The target was the bacterial TnpV protein.

Target sequence: MSMKPMELSYQEVQGIYHPQIQISREKSYDKKPLGKYGQMAINYLKEEHINRYNYLVTEGTLLPLMHQVNEEAWERMEKLQEQMLQKEPIQDPTNTYQTYRHREMIRTRAEEIILKEIIFKER

Starting nanobody, numbered sequentially along the chain: QVQLQESGGGLVQPGGSLRLSCAASGDISKIDFLGWYRQSPGKQRELVATINRRGTAYHVYSVKGRFTISRENAKNAWYLQMNSLKPEDTGVYYCHALVRGEAGSWGQGTQVTVSS

Here is the predicted structure of the unmutated complex.
Amino acid sequence: MSMKPMELSYQEVQGIYHPQIQISREKSYDKKPLGKYGQMAINYLKEEHINRYNYLVTEGTLLPLMHQVNEEAWERMEKLQEQMLQKEPIQDPTNTYQTYRHREMIRTRAEEIILKEIIFKER
Amino acid sequence: QVQLQESGGGLVQPGGSLRLSCAASGDISKIDFLGWYRQSPGKQRELVATINRRGTAYHVYSVKGRFTISRENAKNAWYLQMNSLKPEDTGVYYCHALVRGEAGSWGQGTQVTVSS
Repeated sequence: MSMKPMELSYQEVQGIYHPQIQISREKSYDKKPLGKYGQMAINYLKEEHINRYNYLVTEGTLLPLMHQVNEEAWERMEKLQEQMLQKEPIQDPTNTYQTYRHREMIRTRAEEIILKEIIFKER
Repeated sequence: QVQLQESGGGLVQPGGSLRLSCAASGDISKIDFLGWYRQSPGKQRELVATINRRGTAYHVYSVKGRFTISRENAKNAWYLQMNSLKPEDTGVYYCHALVRGEAGSWGQGTQVTVSS
């Protein structure tokens, strides 16, 4: 599946009641940038599950969850690519073009699985 | 619904260690995501670490290498091993569980105080 992340219009959801025990601002949750798969997961929630997205923002757990999603996605990608390469090894390592194509095929297939299993989920 | 209970907090000297526990009851087989958070007085609650159903862990930079989140399936419990504690680690520590599509559950918190 060769699919761009859906384009999401940014909307500020102000006026939502603040929880007594939680501030919904995200700047102190993690100083690292959210990685590719975490950003894709945020965009998916905003586009397809706006009520869930708003809940997680209000609870203050959106970015923690998306960092976890990003870590899980990369961990799974690594494992899938290893398994696929073991099952379909590179036939001629000295053939640079064939090796590149083979690795790209594996990467694309693994990513399709990750998108379906991990990224495009309601949470 | 899931119910969470923290334990293991206390007073400890700088450089010391504590192990926090989060015991879960209720519909615990559906917990998809568990996190430890902490809150100091006058500050907002901040993430410390998370672990998912498959055992993938994430630790924020300020605690990486010192704290370790883990899960013990046999006891339906999650832990935060806290080593090399510093005064800035002082706060109330909460565990949080999320089941997909449901409201999250928070524990009541356990106080950790790092002071000489």

All structures and binding outcomes described here were predicted from modeled interfaces, not measured.

The first candidate changed Arg54 to Tyr in CDR2 of the binder. The arginine formed a salt bridge with target Glu72 and lay near the like-charged target Arg76. With this mutation, the binder was predicted to underperform the incumbent, which was the starting design. Tyr54 only grazed Glu72, and binder Phe33 lost its packing on target Pro64 and Gln68. The salt bridge was probably worth more than any relief from repulsion by Arg76.

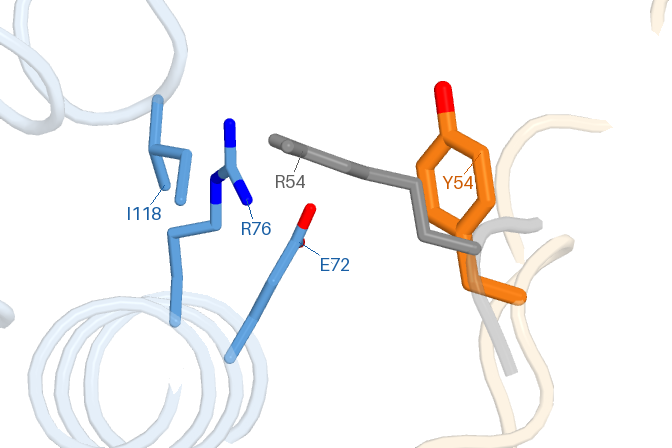
Arg54 to Tyr near target Glu72, Arg76 and Ile118, with the old side chain in gray, the new one in orange and target residues in blue. Throughout, dashed lines are the polar contacts of just the one model drawn; some don't hold up in repeat predictions, and the text doesn't count them.

The next mutation was Phe33 to His in CDR1, where the phenyl ring packed against target Pro64, Leu65 and Gln68. It appeared in the model to impair binding severely. No reliable pose was obtained. A polar ring large enough to reach this partly nonpolar patch may have paid a desolvation cost without finding a hydrogen-bond partner.

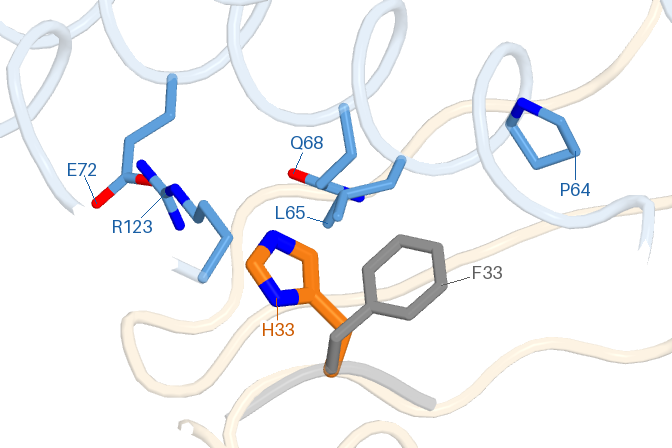
Phe33 to His, overlaid on the earlier pose, with target Pro64, Leu65, Gln68, Glu72 and Arg123.

In CDR2, binder Ala57, which made only marginal contact with target Gln68, was changed to Lys. Predicted binding was higher, and this candidate became the incumbent. Lys57 only skirted target Gln68 and Glu71, while the neighboring binder Thr56 gained packing on target Glu72. A positive charge may have suited the helix bearing target Glu71, Glu72 and Glu75, although the lysine formed no salt bridge.

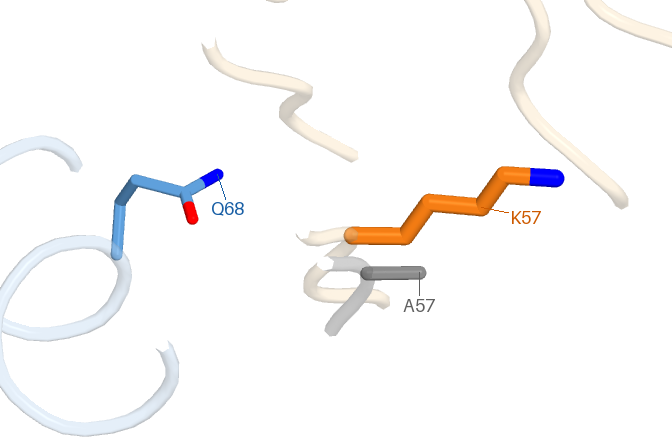
Ala57 to Lys beside target Gln68.

On the Lys57 background, binder Phe33 was changed to Thr, removing the ring that rested on target Pro64, Leu65 and Gln68. The mutation strengthened the predicted interaction, and the design carrying both Thr33 and Lys57 became the incumbent. Thr33 had little contact with Leu65 or Gln68. Binder Leu98 moved from target Leu56 to Leu65, binder Val60 moved from target Asp30 to Tyr29, and binder Trp106 gained packing on target Glu59. The benefit may have come from letting these other residues settle against the target.

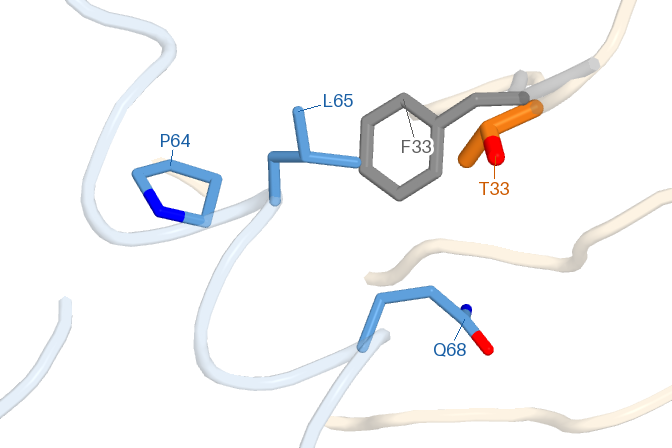
Phe33 to Thr facing target Pro64, Leu65 and Gln68.

Another candidate changed His96 to Ile in CDR3. The histidine hydrogen-bonded to target Glu59 and packed on both that residue and target Thr61. Modeled binding deteriorated sharply, and the complex could not be placed with confidence. Isoleucine has no side-chain donor and would probably have left the Glu59 carboxylate against a nonpolar group.

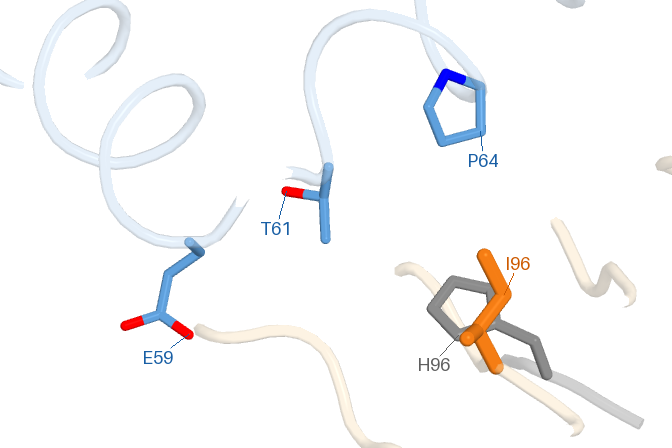
His96 to Ile near target Glu59, Thr61 and Pro64.

Binder Thr56 in CDR2 was changed to Gln. The threonine made a backbone hydrogen bond to target Gln68, hydrogen-bonded to target Glu75, and packed along Gln68, Glu71, Glu72 and Glu75. With glutamine there, the binder was expected to fall far short of the incumbent. Gln56 kept those hydrogen bonds but packed only on Glu72, and binder Asn52 lost its bond to Gln68. The longer side chain apparently could not reproduce the close fit of threonine against the helix.

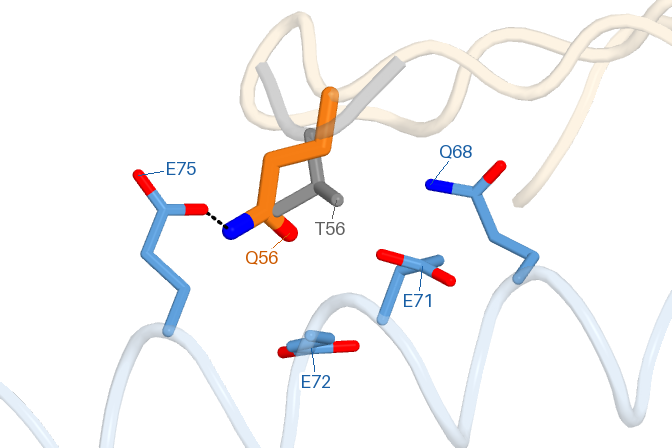
Thr56 to Gln against target Gln68, Glu71, Glu72 and Glu75.

Thr56 to Ala removed the hydroxyl and methyl groups from the same residue, which lay along the target helix from Gln68 to Glu75. The model indicated impaired binding. Ala56 kept the backbone bond to Gln68 and packing on Glu72, but lost the Glu75 hydrogen bond and the remaining packing. Binder Thr50 also exchanged its hydrogen bond to Gln68 for simple packing. Alanine was probably small enough to be accommodated but offered too little to the helix.

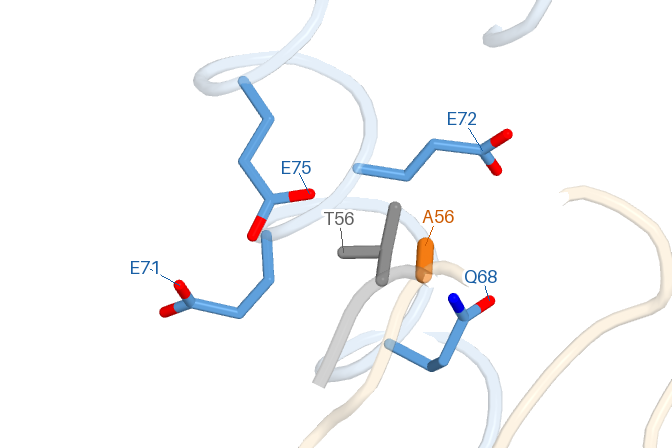
Thr56 to Ala with target Gln68, Glu71, Glu72 and Glu75.

Binder Thr50, a CDR2 residue hydrogen-bonded to target Gln68, was changed to Asp. Computed binding was much lower, and no dependable pose emerged. Aspartate would have replaced a neutral hydroxyl with a charged group that cannot normally donate a hydrogen bond, probably a costly exchange within the interface.

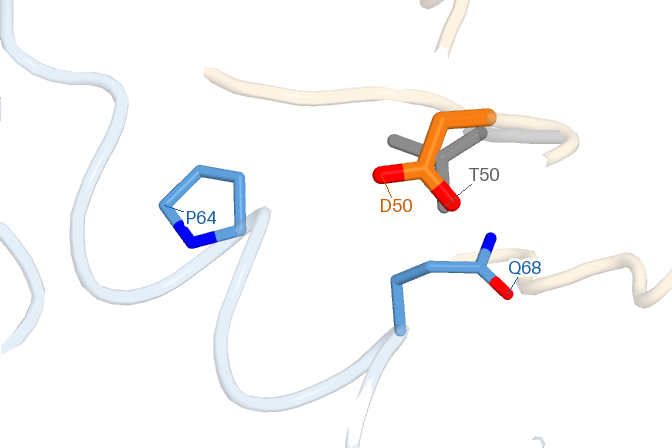
Thr50 to Asp, overlaid on the earlier pose, with target Pro64 and Gln68.

The next candidate changed Tyr58 to Ser in CDR2. The tyrosine hydrogen-bonded to target Asp30 and His67 and packed on His67. The mutation greatly weakened the predicted interaction. The binder shifted, leaving Ser58 in only glancing contact with target Gln68 and Glu71. Serine retained a hydroxyl but presumably lacked the reach and ring surface needed to link the Asp30 loop with the His67 helix.

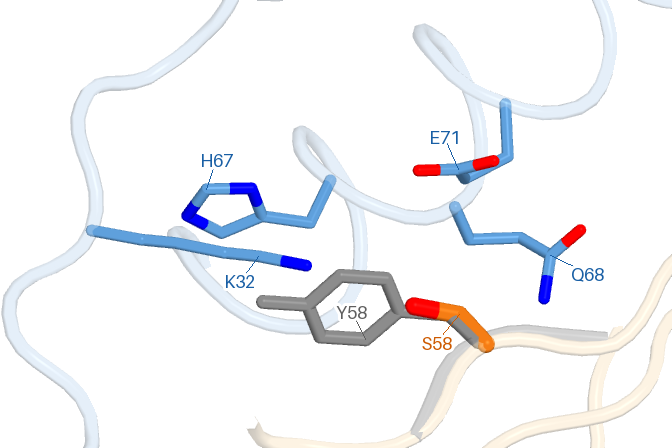
Tyr58 to Ser, with the old binder overlaid on the new pose, near target Lys32, His67, Gln68 and Glu71.

Binder Asn52 in CDR2, which hydrogen-bonded to target Gln68 and Glu72 and packed on Gln68, was changed to Asp. Predicted binding deteriorated markedly, and the binder's position became uncertain. Although similar in shape to asparagine, aspartate lacks the amide donor and would probably have been repelled by Glu72.

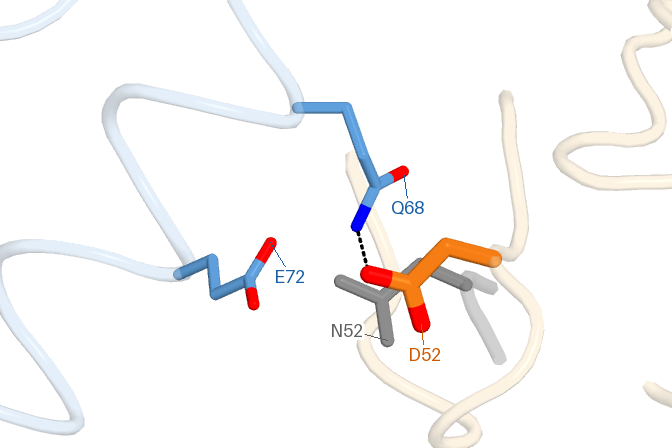
Asn52 to Asp beside target Gln68 and Glu72.

Thr50 to Val replaced the binder hydroxyl at the Gln68 contact with a methyl group. As long as valine was present, the binder was predicted to perform far below the incumbent. Val50 packed on target Gln68, but the pose moved, and binder Asn52 and Thr56 both lost their hydrogen bonds to that residue. Because valine and threonine are nearly the same shape, the result suggested that the hydroxyl helped organize the network around Gln68.

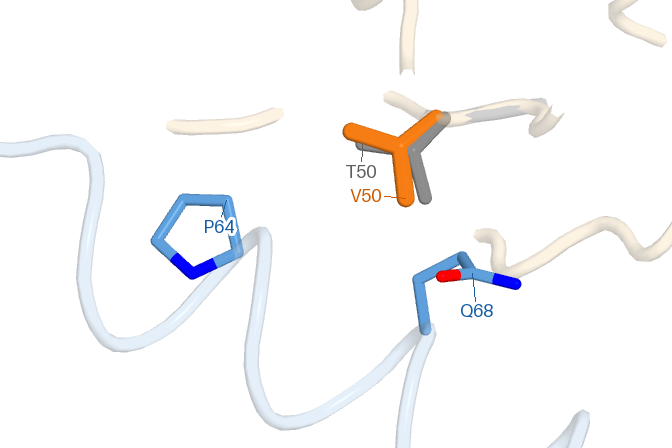
Thr50 to Val, with the old binder overlaid on the new pose, near target Pro64 and Gln68.

Binder Tyr58, the partner of target Asp30 and His67, was next changed to Pro. In the model this appeared to damage binding severely, and no credible arrangement of the complex was found. Like serine, proline could not supply the ring and distant hydroxyl, and it may also have distorted the local backbone.

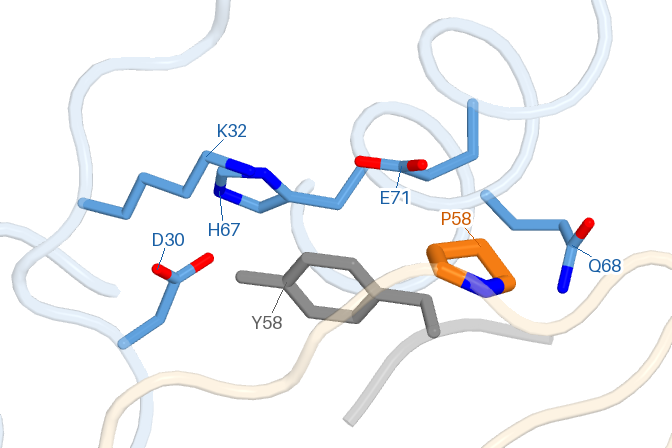
Tyr58 to Pro, overlaid on the earlier pose, with target Asp30, Lys32, His67, Gln68 and Glu71.

Thr56 to Asn placed a short amide where the binder's threonine bonded to target Gln68 and Glu75 and packed along the helix. Expected binding was lower. Asn56 preserved those hydrogen bonds but packed only on target Glu72, and binder Val60 lost its packing on target Tyr29. As with glutamine, hydrogen bonding alone seemed insufficient without the compact, branched shape of threonine.

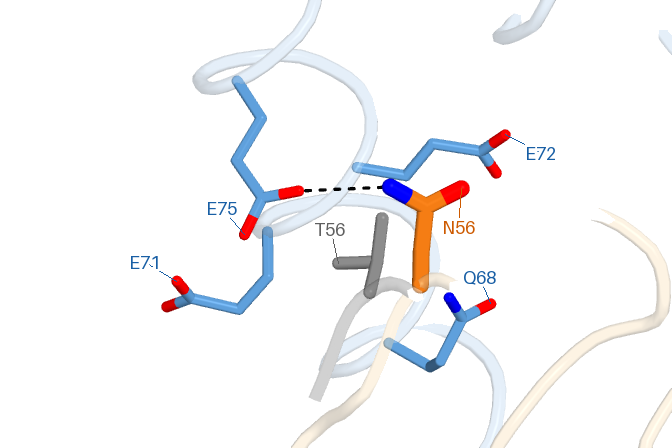
Thr56 to Asn along target Gln68, Glu71, Glu72 and Glu75.

In CDR1, binder Thr33, which lay at the fringe of target Leu65 and Gln68, was changed to Ile. This substantially weakened the modeled interaction. The binder adopted a different pose, with Ile33 packed on target Tyr55 and Thr58, while binder Tyr37, Thr56 and Val60 lost packing on target Thr61, Gln68 and Tyr29, respectively. Size alone could not account for this, because the larger phenylalanine had been accommodated, and the contacts did not reveal why the pose changed.

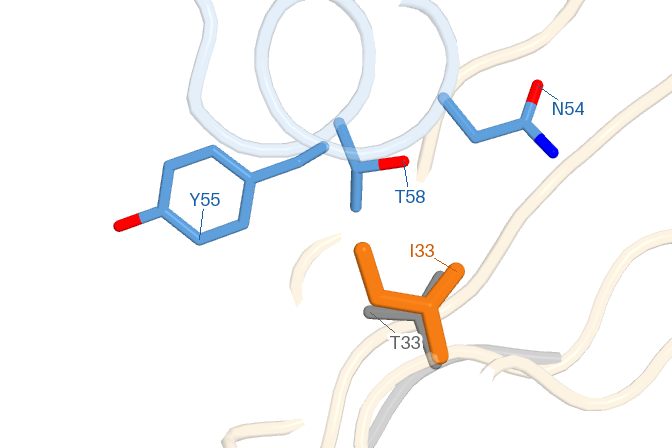
Thr33 to Ile, with the old binder overlaid on the new pose, near target Asn54, Tyr55 and Thr58.

Binder Glu102 in CDR3, whose backbone hydrogen-bonded to target Arg52, was changed to Pro. Computed binding deteriorated steeply. In the displaced pose, the Pro102 backbone bonded to target Tyr55, and binder Gly101 bonded to Arg52 instead of the backbone of target Arg123. Binder Arg100 also lost its packing on Arg123. Proline probably restricted the loop conformation on which these contacts depended.

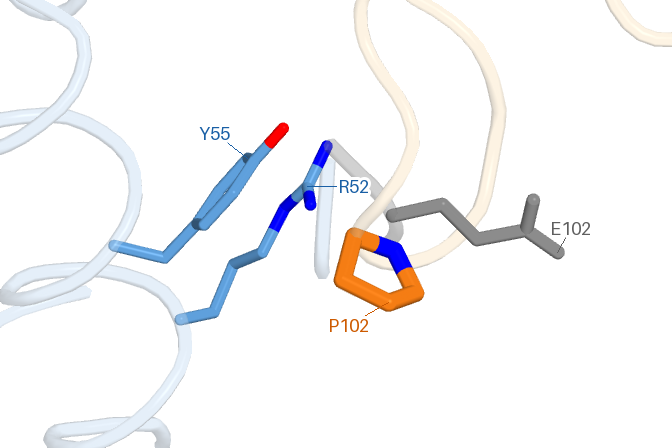
Glu102 to Pro, with the old binder overlaid on the new pose, near target Arg52 and Tyr55.

Thr56 to Arg introduced a long cationic side chain where the binder's threonine fitted against target Gln68, Glu71, Glu72 and Glu75. With this mutation, the binder was predicted to rank far behind the incumbent, and no pose was well supported. Despite the nearby glutamates, arginine was probably too large for the site, consistent with glutamine having fared worse than alanine or asparagine.

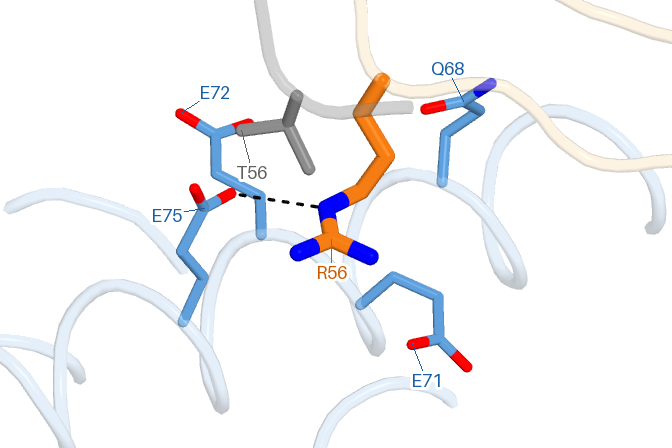
Thr56 to Arg facing target Gln68, Glu71, Glu72 and Glu75.

Binder Thr50, with its hydrogen bond to target Gln68, was also changed to Tyr. The model indicated a severe loss of binding and yielded no trustworthy pose. Tyrosine carries its hydroxyl much farther from the backbone, and its ring probably crowded the target helix. Together with the aspartate and valine results, this pointed to a need for a small, neutral hydroxyl side chain.

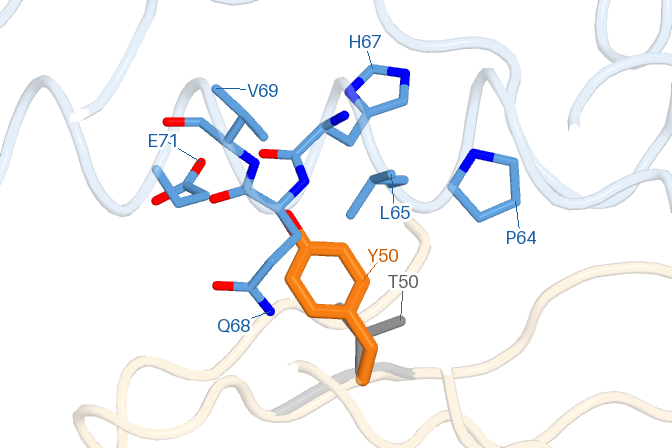
Thr50 to Tyr, overlaid on the earlier pose, with target Pro64, Leu65, His67, Gln68, Val69 and Glu71.

The best design overall carried Ala57 to Lys and Phe33 to Thr. It was predicted to bind far better than the starting nanobody, although confidence in its modeled interface was only moderate.

Final sequence: QVQLQESGGGLVQPGGSLRLSCAASGDISKIDTLGWYRQSPGKQRELVATINRRGTKYHVYSVKGRFTISRENAKNAWYLQMNSLKPEDTGVYYCHALVRGEAGSWGQGTQVTVSS

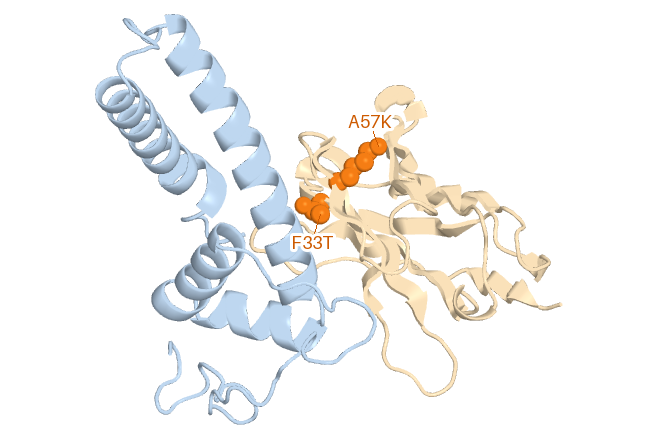
The final complex, with the target in pale blue, the binder in pale orange and the side chains that differ from the start as orange spheres.

Overall, the predictions favored a CDR2 closely matched to the target helix from His67 to Glu75. Target Gln68 was central, and was best served by compact, neutral hydrogen-bonding residues at binder Thr50, Asn52 and Thr56. Binder Arg54 supplied a positive partner for target Glu72, and binder Tyr58 supplied a ring and hydroxyl for target His67 and Asp30. Lysine was preferred to alanine at the peripheral binder position 57, and a small threonine was the best residue tested at binder position 33.

Elsewhere, the models favored a donor at binder His96 for target Glu59, and a CDR3 backbone able to bond with target Arg52, Tyr55 and Arg123. Binder Tyr37, Leu47, Val60, Leu98 and Trp106 provided packing across target Tyr29, Thr61, Pro64 and Leu65, but were not themselves mutated. At the binder positions tested, the predictions disfavored acidic residues at 50 and 52, loss of the hydroxyl or added bulk at 50, long side chains at 56, loss of the charge at 54 or the ring at 58, histidine or isoleucine at 33, isoleucine at 96, and proline at 102.